# Substitutions in a minibinder against a RelE/ParE family toxin

The target is a type II toxin-antitoxin system RelE/ParE family toxin from Parabacteroides.

Target sequence: MVNARAIIWDEEVLQELEEIADFYDERNGNTRYSSYLLNKFRETIKQAVSFPLSGKATEYPHLRYLIAVPEYSLFYHYSDELITILVLWDNRRNQERLAYTLRNQDPQYLNEPTVPYEKQTSSTNVKD

Starting binder sequence: IKELERQGRFFERRLGIVSMAIALSAANLSGASAEQLEELQKKFAEYQVEYDKVMAELEKARAQ

Predicted complex (target, then binder):
């Protein structure tokens, strides 16, 4: 395997994916478009894993986003070891609500990079 | 029949989403992600059970 980063999913993203798919499946009476969207999200996540800096910057140091399709953006946090899928955003919604949603993420994703818990528990308190 | 078909799509969507999350997470498993992967696998199994129930009922309805 050449991919070094594991993926962590915010629970709300998985729920949002379900809600998006439900919306289009109900509107269209089939799963064709929702399947297309899921493939686009999959490709976007693979890009974030392989090339985390290819996403557009936000005001938060390690929080970036990629536009999966014109209507939806995927916000993620990155470190050397992890990609955390934090927010799936409908680009048609109010931008002030987006800022509020991002500001209310877990502080670890807004100010500091994610680190392995083993590194945090052992190396923070002792010299290497 | 139409309600069962709708329920089938409902669970099929959820199976698809969880399967994608599992596949992406499993490609680069680490200690930090292993617990979430187990939770996703449980969710997949739960959706599979419900999907199979709906499909069995749908088959009965269509056989009439």
């Amino acid at each position: 395997m050449v991919n070094a980063r594991a993926i962590i999913w915010d629970e709300e993203v998985l729920q949002e994916l379900e809600e998006i798919a439900d919306f289009y499946d109900e509107r269209n009476g089939n799963t064709r478009y929702s399947s297309y969207l899921l493939n686009k999200f999959r490709e976007t996540i693979k890009q974030a894993v392989s090339f985390p800096l290819s996403g557009k910057a936000t005001e938060y140091p390690h929080l970036r986003y990629l536009i999966a399709v014109p209507e939806y953006s995927l916000f993620y946090h990155y470190s050397d070891e992890l990609i955390t899928i934090l927010v799936l955003w409908d680009n048609r919604r109010n931008q002030e609500r987006l800022a509020y949603t991002l500001r209310n993420q877990d502080p670890q994703y807004l100010n500091e990079p994610t680190v392995p818990y083993e590194k945090q528990t052992s190396s923070t308190n002792v010299k290497d | 029949i139409k309600e069962l078909e709708r329920q089938g799509r409902f669970f099929e969507r959820r199976l698809g989403i969880v399967s994608m999350a599992i596949a992406l997470s499993a490609a680069n498993l680490s200690g930090a992600s292993a617990e979430q992967l187990e939770e996703l696998q449980k969710k997949f199994a739960e959706y599979q059970v419900e999907y199979d129930k709906v499909m069995a009922e749908l088959e009965k309805a269509r056989a009439q």

Every structure and binding outcome here comes from computation rather than experiment.

## Round 1: S to E at position 30

The binder's S30, in a loop, grazes target A6 and L82. The E variant brings no predicted gain or loss. E30 rests against target A6, apparently to little effect, and the starting design stays.

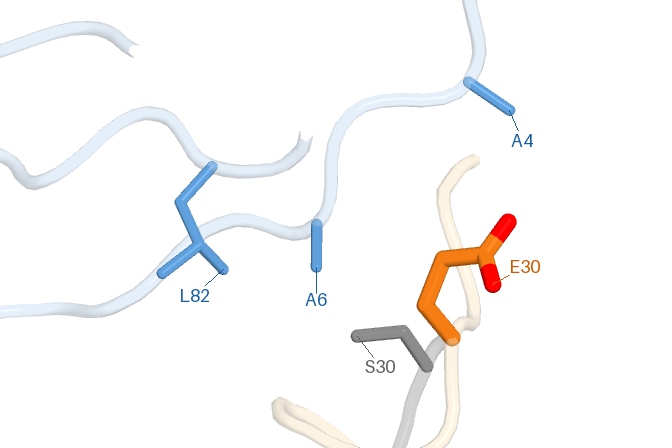
S to E at position 30 near target A4, A6 and L82, with the old side chain gray, the new one orange and target residues blue. Only one of the repeated predictions is pictured each time, with dashes for its possible hydrogen bonds; the text follows the consensus of the predictions, so the two can differ.

## Round 2: I to R at position 17

I17, on the binder's first helix, packs against target L17, E18 and L38. With R here, the target is expected to find the binder a looser partner. The variant cannot be placed reliably, but a charge probably suits these leucines poorly.

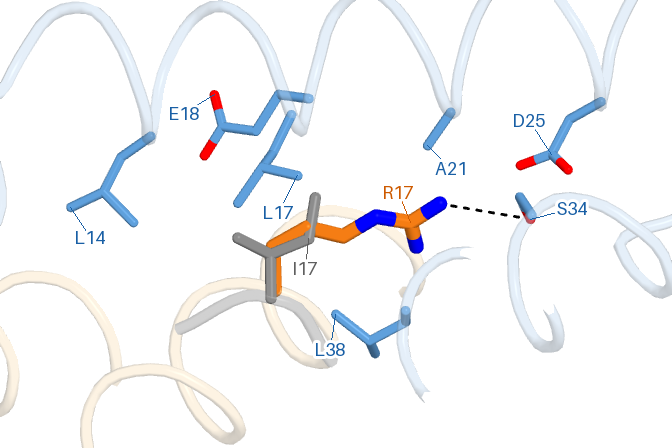
I to R at position 17, with target L17, E18 and L38.

## Round 3: I to M at position 17

The same isoleucine, against target L17, E18 and L38, becomes methionine. Predicted binding trails that of the best design so far. No dependable structure shows why, though the result suggests that shape matters here as well as hydrophobicity.

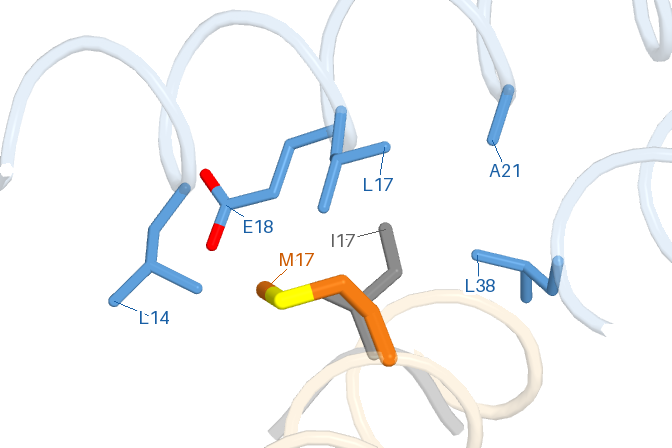
I to M at position 17, with target L17, E18 and L38.

## Round 4: R to W at position 14 and I to V at position 17

Binder R14 forms salt bridges with target E18 and D22, while I17 meets target L17, E18 and L38. The variant's computed affinity is maintained, and neither substitution is kept. W14 lies against target L14, Q15 and E18, and V17 against target L14, L17 and E18. New packing may offset the lost charge pairs, but the two effects cannot be separated.

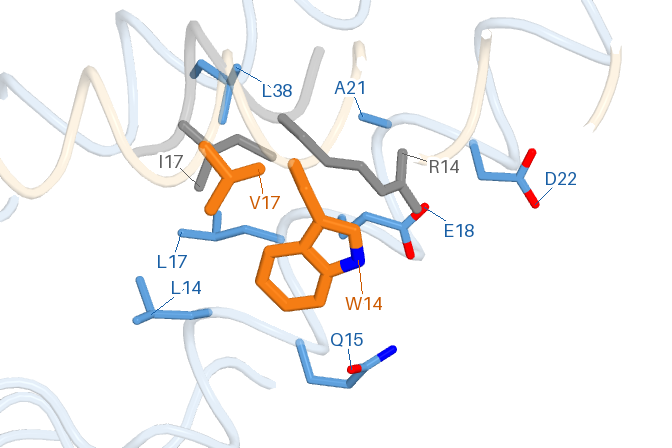
R to W at position 14 and I to V at position 17, with target L14, Q15, L17, E18 and D22.

## Round 5: M to Q at position 20 and S to T at position 33

Binder M20 leans on target R42, and S33, on the second helix, brushes target A6, I7 and I8. The pair confers a predicted affinity about equal to that of the best design so far, which stays. Neither new side chain can be located with confidence, so contacts offer no explanation.

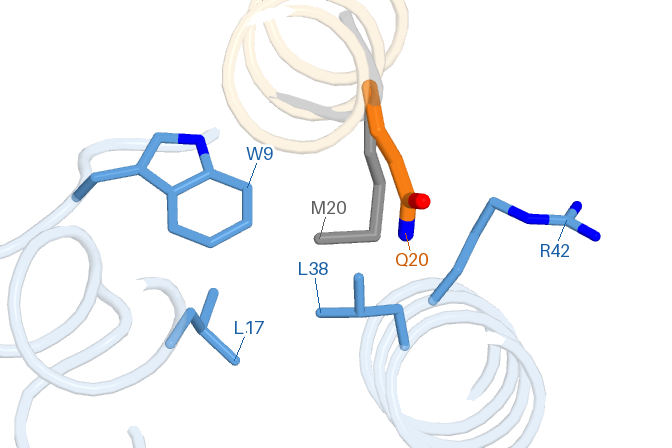
M to Q at position 20, with target L38 and R42.

## Round 6: R to Y at position 13 and L to Y at position 40

Binder R13 touches target A21 and pairs with target D22 and D25, while binder L40 skims target W9 and L14. With both tyrosines, binding is expected to decrease. The modelled arrangement is uncertain, and either lost charge or added bulk could be responsible.

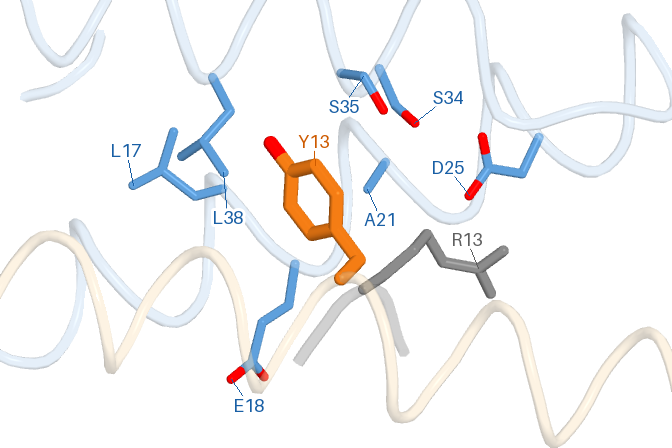
R to Y at position 13, with target A21, D25 and S34.

## Round 7: A to M at position 21

The binder's A21 offers only a methyl group to target W9. The M variant is predicted to bind far better and becomes the best design so far. M21 reaches target L14 as well as W9, plausibly filling hydrophobic space that alanine leaves empty. Binder R13 also shifts from target D22 toward T31, S34 and S35.

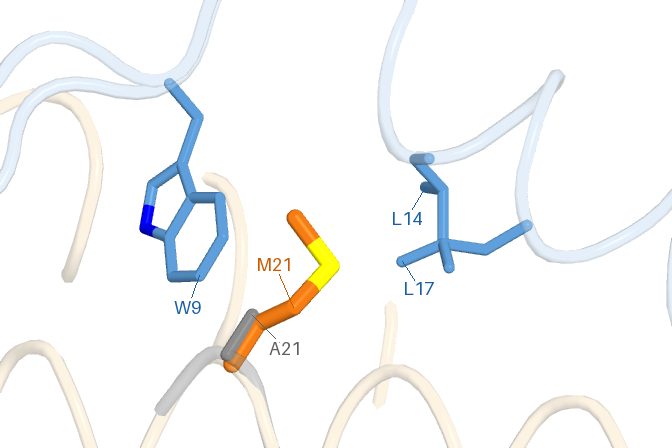
A to M at position 21, with target W9, L14 and L17.

## Round 8: L to F at position 24

Binder L24 sits among target W9, R42, I45 and K46. With F here, the target is expected to find the binder a tighter partner, and the substitution is carried forward. F24 keeps those neighbors and adds target I7, so the ring probably covers this patch more fully.

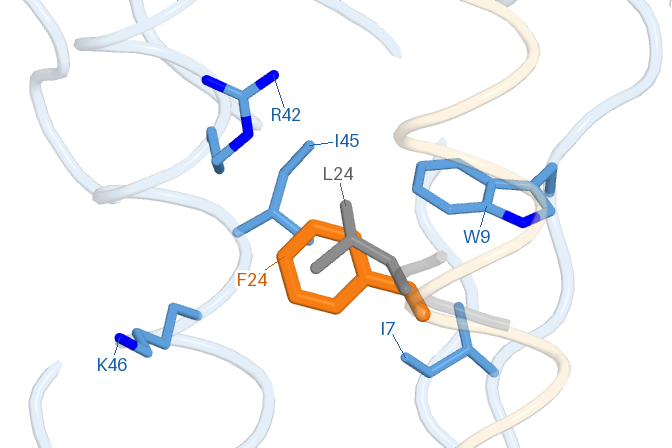
L to F at position 24, with target I7, W9, R42, I45 and K46.

## Round 9: A to P at position 32

A32, early in the binder's second helix, lightly touches target I8 and L82. Computed binding of the P variant resembles that of the best design so far, and alanine stays. P32 settles against target I8, and is probably tolerated because proline fits the start of a helix.

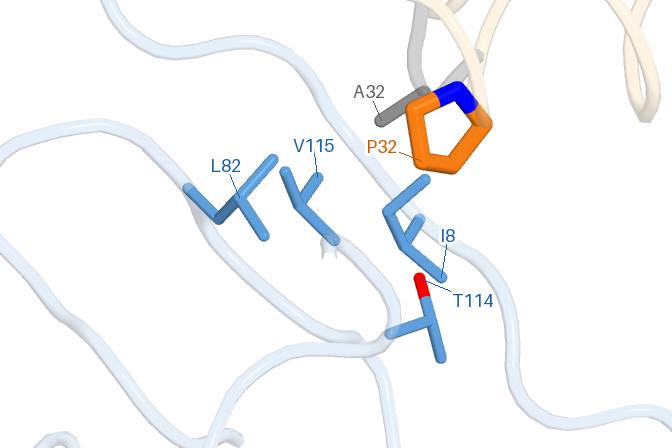
A to P at position 32, with target I8 and L82.

## Round 10: Q to M at position 36

Binder Q36 lies against target W9 and hydrogen bonds to its backbone. The M variant's predicted affinity decreases. M36 retains the packing, but its side chain cannot replace the amide's hydrogen bond, the likely source of the loss.

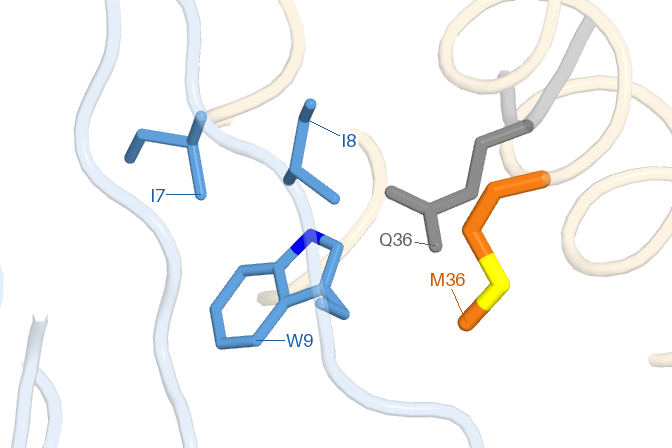
Q to M at position 36, with target I7, I8 and W9.

## Round 11: F to L at position 24 and L to V at position 40

Binder F24 contacts target I7, W9, R42, I45 and K46, while binder L40 just reaches W9. The pair confers a modelled affinity far below that of the best design so far. L24 loses target I7, and V40 makes no lasting target contact. Shrinking both side chains may loosen the packing around target W9, though this round cannot apportion the loss.

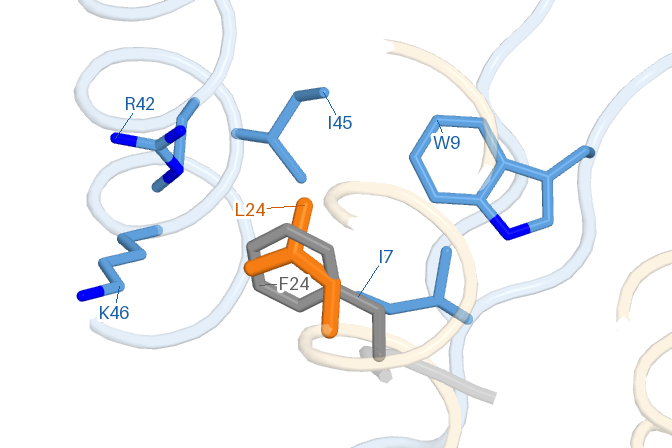
F to L at position 24, with target I7, W9 and I45.

## Round 12: R to N at position 13 and M to V at position 21

Binder R13 now pairs with target D25, hydrogen bonds to target S34 and the T31 backbone, and touches target A21 and L38. Binder M21 covers target W9 and L14. With both replaced, binding is expected to fall sharply. N13 hydrogen bonds to target D25 and S34, and V21 still meets W9 and L14, but binder Y47 loses its hydrogen bond to target E18. Valine may fill the space less well, although either substitution could contribute.

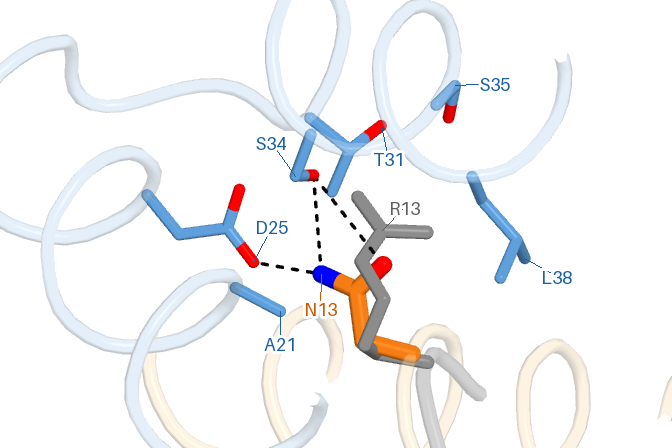
R to N at position 13, with target D25, T31 and S34.

## Round 13: V to A at position 18

Binder V18 rests on target L14. The A variant is predicted to bind worse and is dropped. A18 has no persistent contact with the target, suggesting that a methyl group is too small to support this hydrophobic edge.

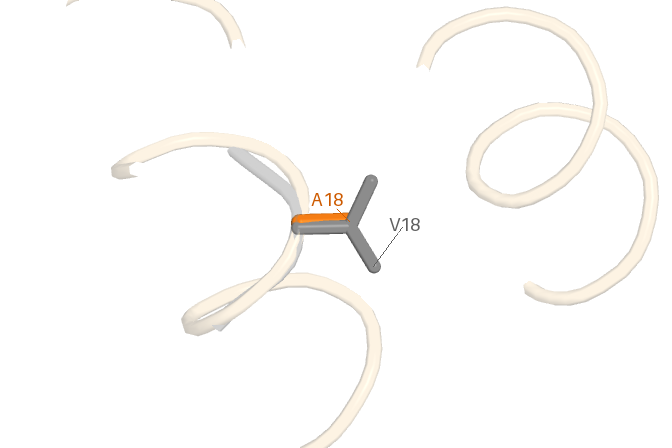
V to A at position 18, with the old binder laid onto the new pose and no target residue near enough to draw.

## Round 14: M to W at position 21

Tryptophan replaces the binder methionine that spans target W9 and L14. The target is expected to find this variant a much looser partner. W21 reaches target W9, V13, L17, I45 and I85 but leaves L14, and binder F24 loses target W9. The bulky ring seems to gain contacts at the expense of the surrounding fit.

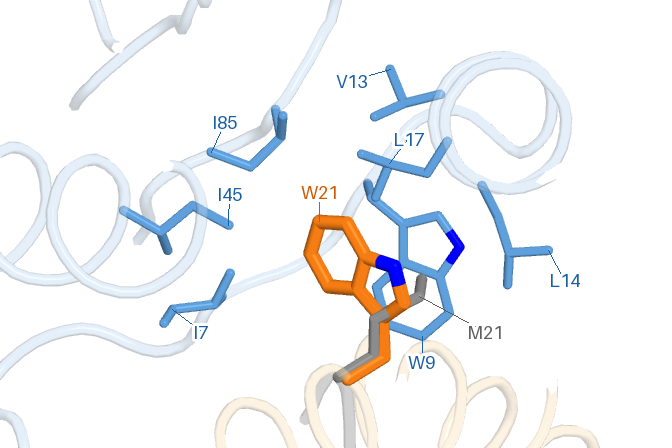
M to W at position 21, with target W9, V13, L14, L17, I45 and I85.

## Round 15: R to S at position 13 and S to T at position 25

Binder R13 engages target A21, D25, T31, S34 and L38, and binder S25 hydrogen bonds to target W9. Predicted binding surpasses that of the best design so far, and both substitutions are kept. S13 hydrogen bonds to target D25 and S34, T25 preserves the bond to W9, and binder E12 gains one to target T31. Serine may let the helix settle, or threonine may fit more snugly, but neither is tested alone.

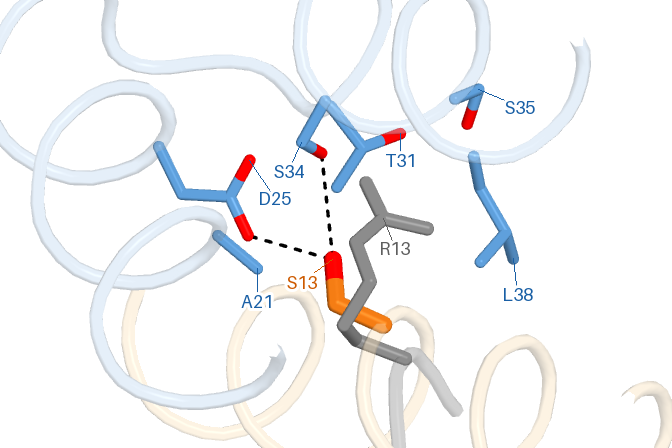
R to S at position 13, with target D25, T31 and S34.

## Round 16: I to K at position 17

Binder I17 still lies against target L17, E18 and L38. The K variant's computed affinity decreases. K17 touches the same residues without forming a salt bridge to E18, so it probably brings an uncompensated charge and a less suitable shape to the leucines.

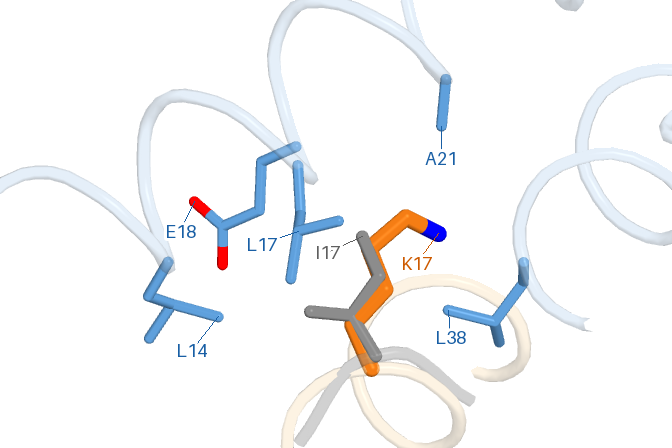
I to K at position 17, with target L17, E18 and L38.

## Round 17: Y to R at position 47

Y47, on the binder's second helix, hydrogen bonds to target E18. Arginine confers a predicted affinity far below that of the best design so far. R47 does form a salt bridge with E18, so the local contacts do not explain the loss. Farther away, binder R9 leaves target G29, N30 and T31, which may signal a shifted fit.

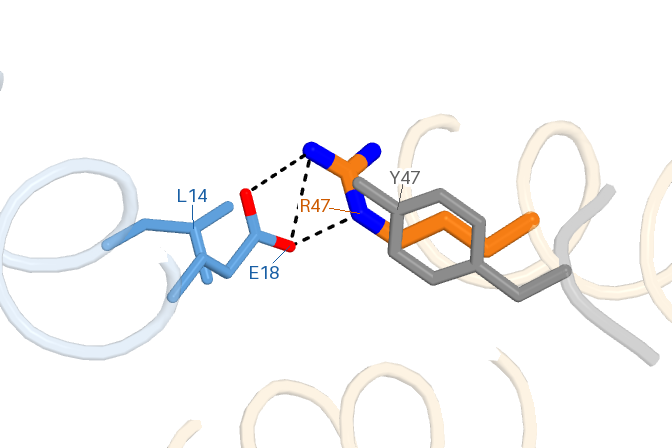
Y to R at position 47, with target L14 and E18.

## Round 18: F to L at position 24

Binder F24, against target I7, W9, R42, I45 and K46, returns to leucine, this time alone. Binding is expected to stay about level, and phenylalanine remains. L24 loses target I7 and R42, but binder N28 gains packing and a backbone hydrogen bond with I7, which may compensate. This casts suspicion on V40 in round 11, although the surrounding sequence has since changed.

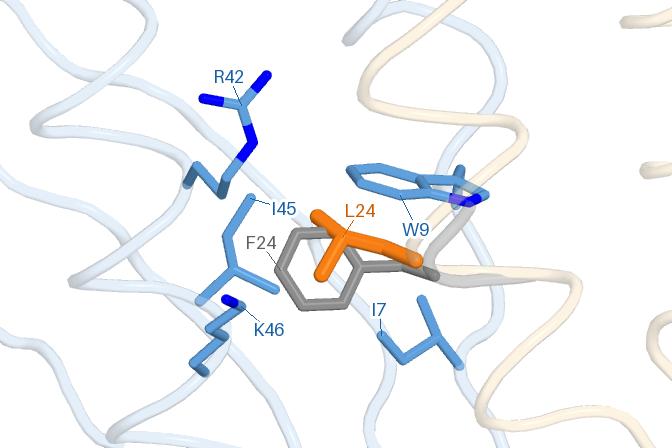
F to L at position 24, with target I7, W9, R42, I45 and K46.

## The resulting design

The overall best comes from round 15 and is predicted to bind far better than the start, with a confidently modelled interface. It carries R to S at position 13, A to M at position 21, L to F at position 24 and S to T at position 25.

Final sequence: IKELERQGRFFESRLGIVSMMIAFTAANLSGASAEQLEELQKKFAEYQVEYDKVMAELEKARAQ

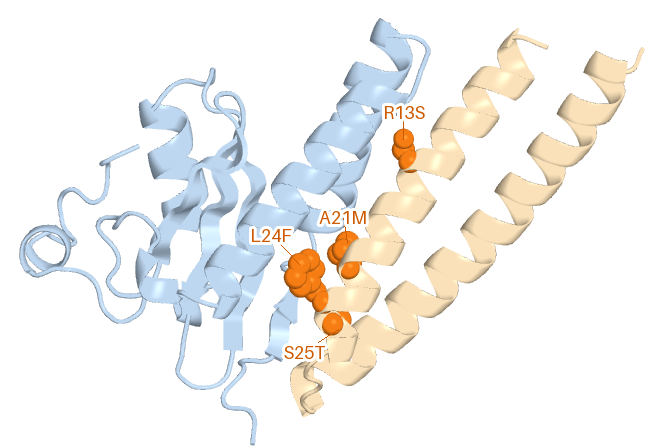
The whole final complex, with the target pale blue, the binder pale orange and side chains that differ from the start as orange spheres.

## What the target wants from a binder

The predictions favor a well-fitted hydrophobic face on the binder's first helix. Position 21 does best with flexible methionine against target W9 and L14. Position 17 favors isoleucine against target L17 and L38, with the similarly branched valine tolerated alongside W14. Position 18 prefers valine to alanine. Position 24 suits phenylalanine, though its advantage over leucine depends on the rest of the sequence.

Around this face, the predictions favor neutral hydrogen bonding groups: binder Q36 to the backbone of target W9, binder Y47 to target E18 and, as a pair, binder S13 to target D25 and S34 with binder T25 to W9. Binder positions 30 and 32 appear tolerant. The predictions disfavor positive charge or methionine at 17, tryptophan at 21, methionine at 36 and arginine at 47, even where the substitution adds contacts or a salt bridge.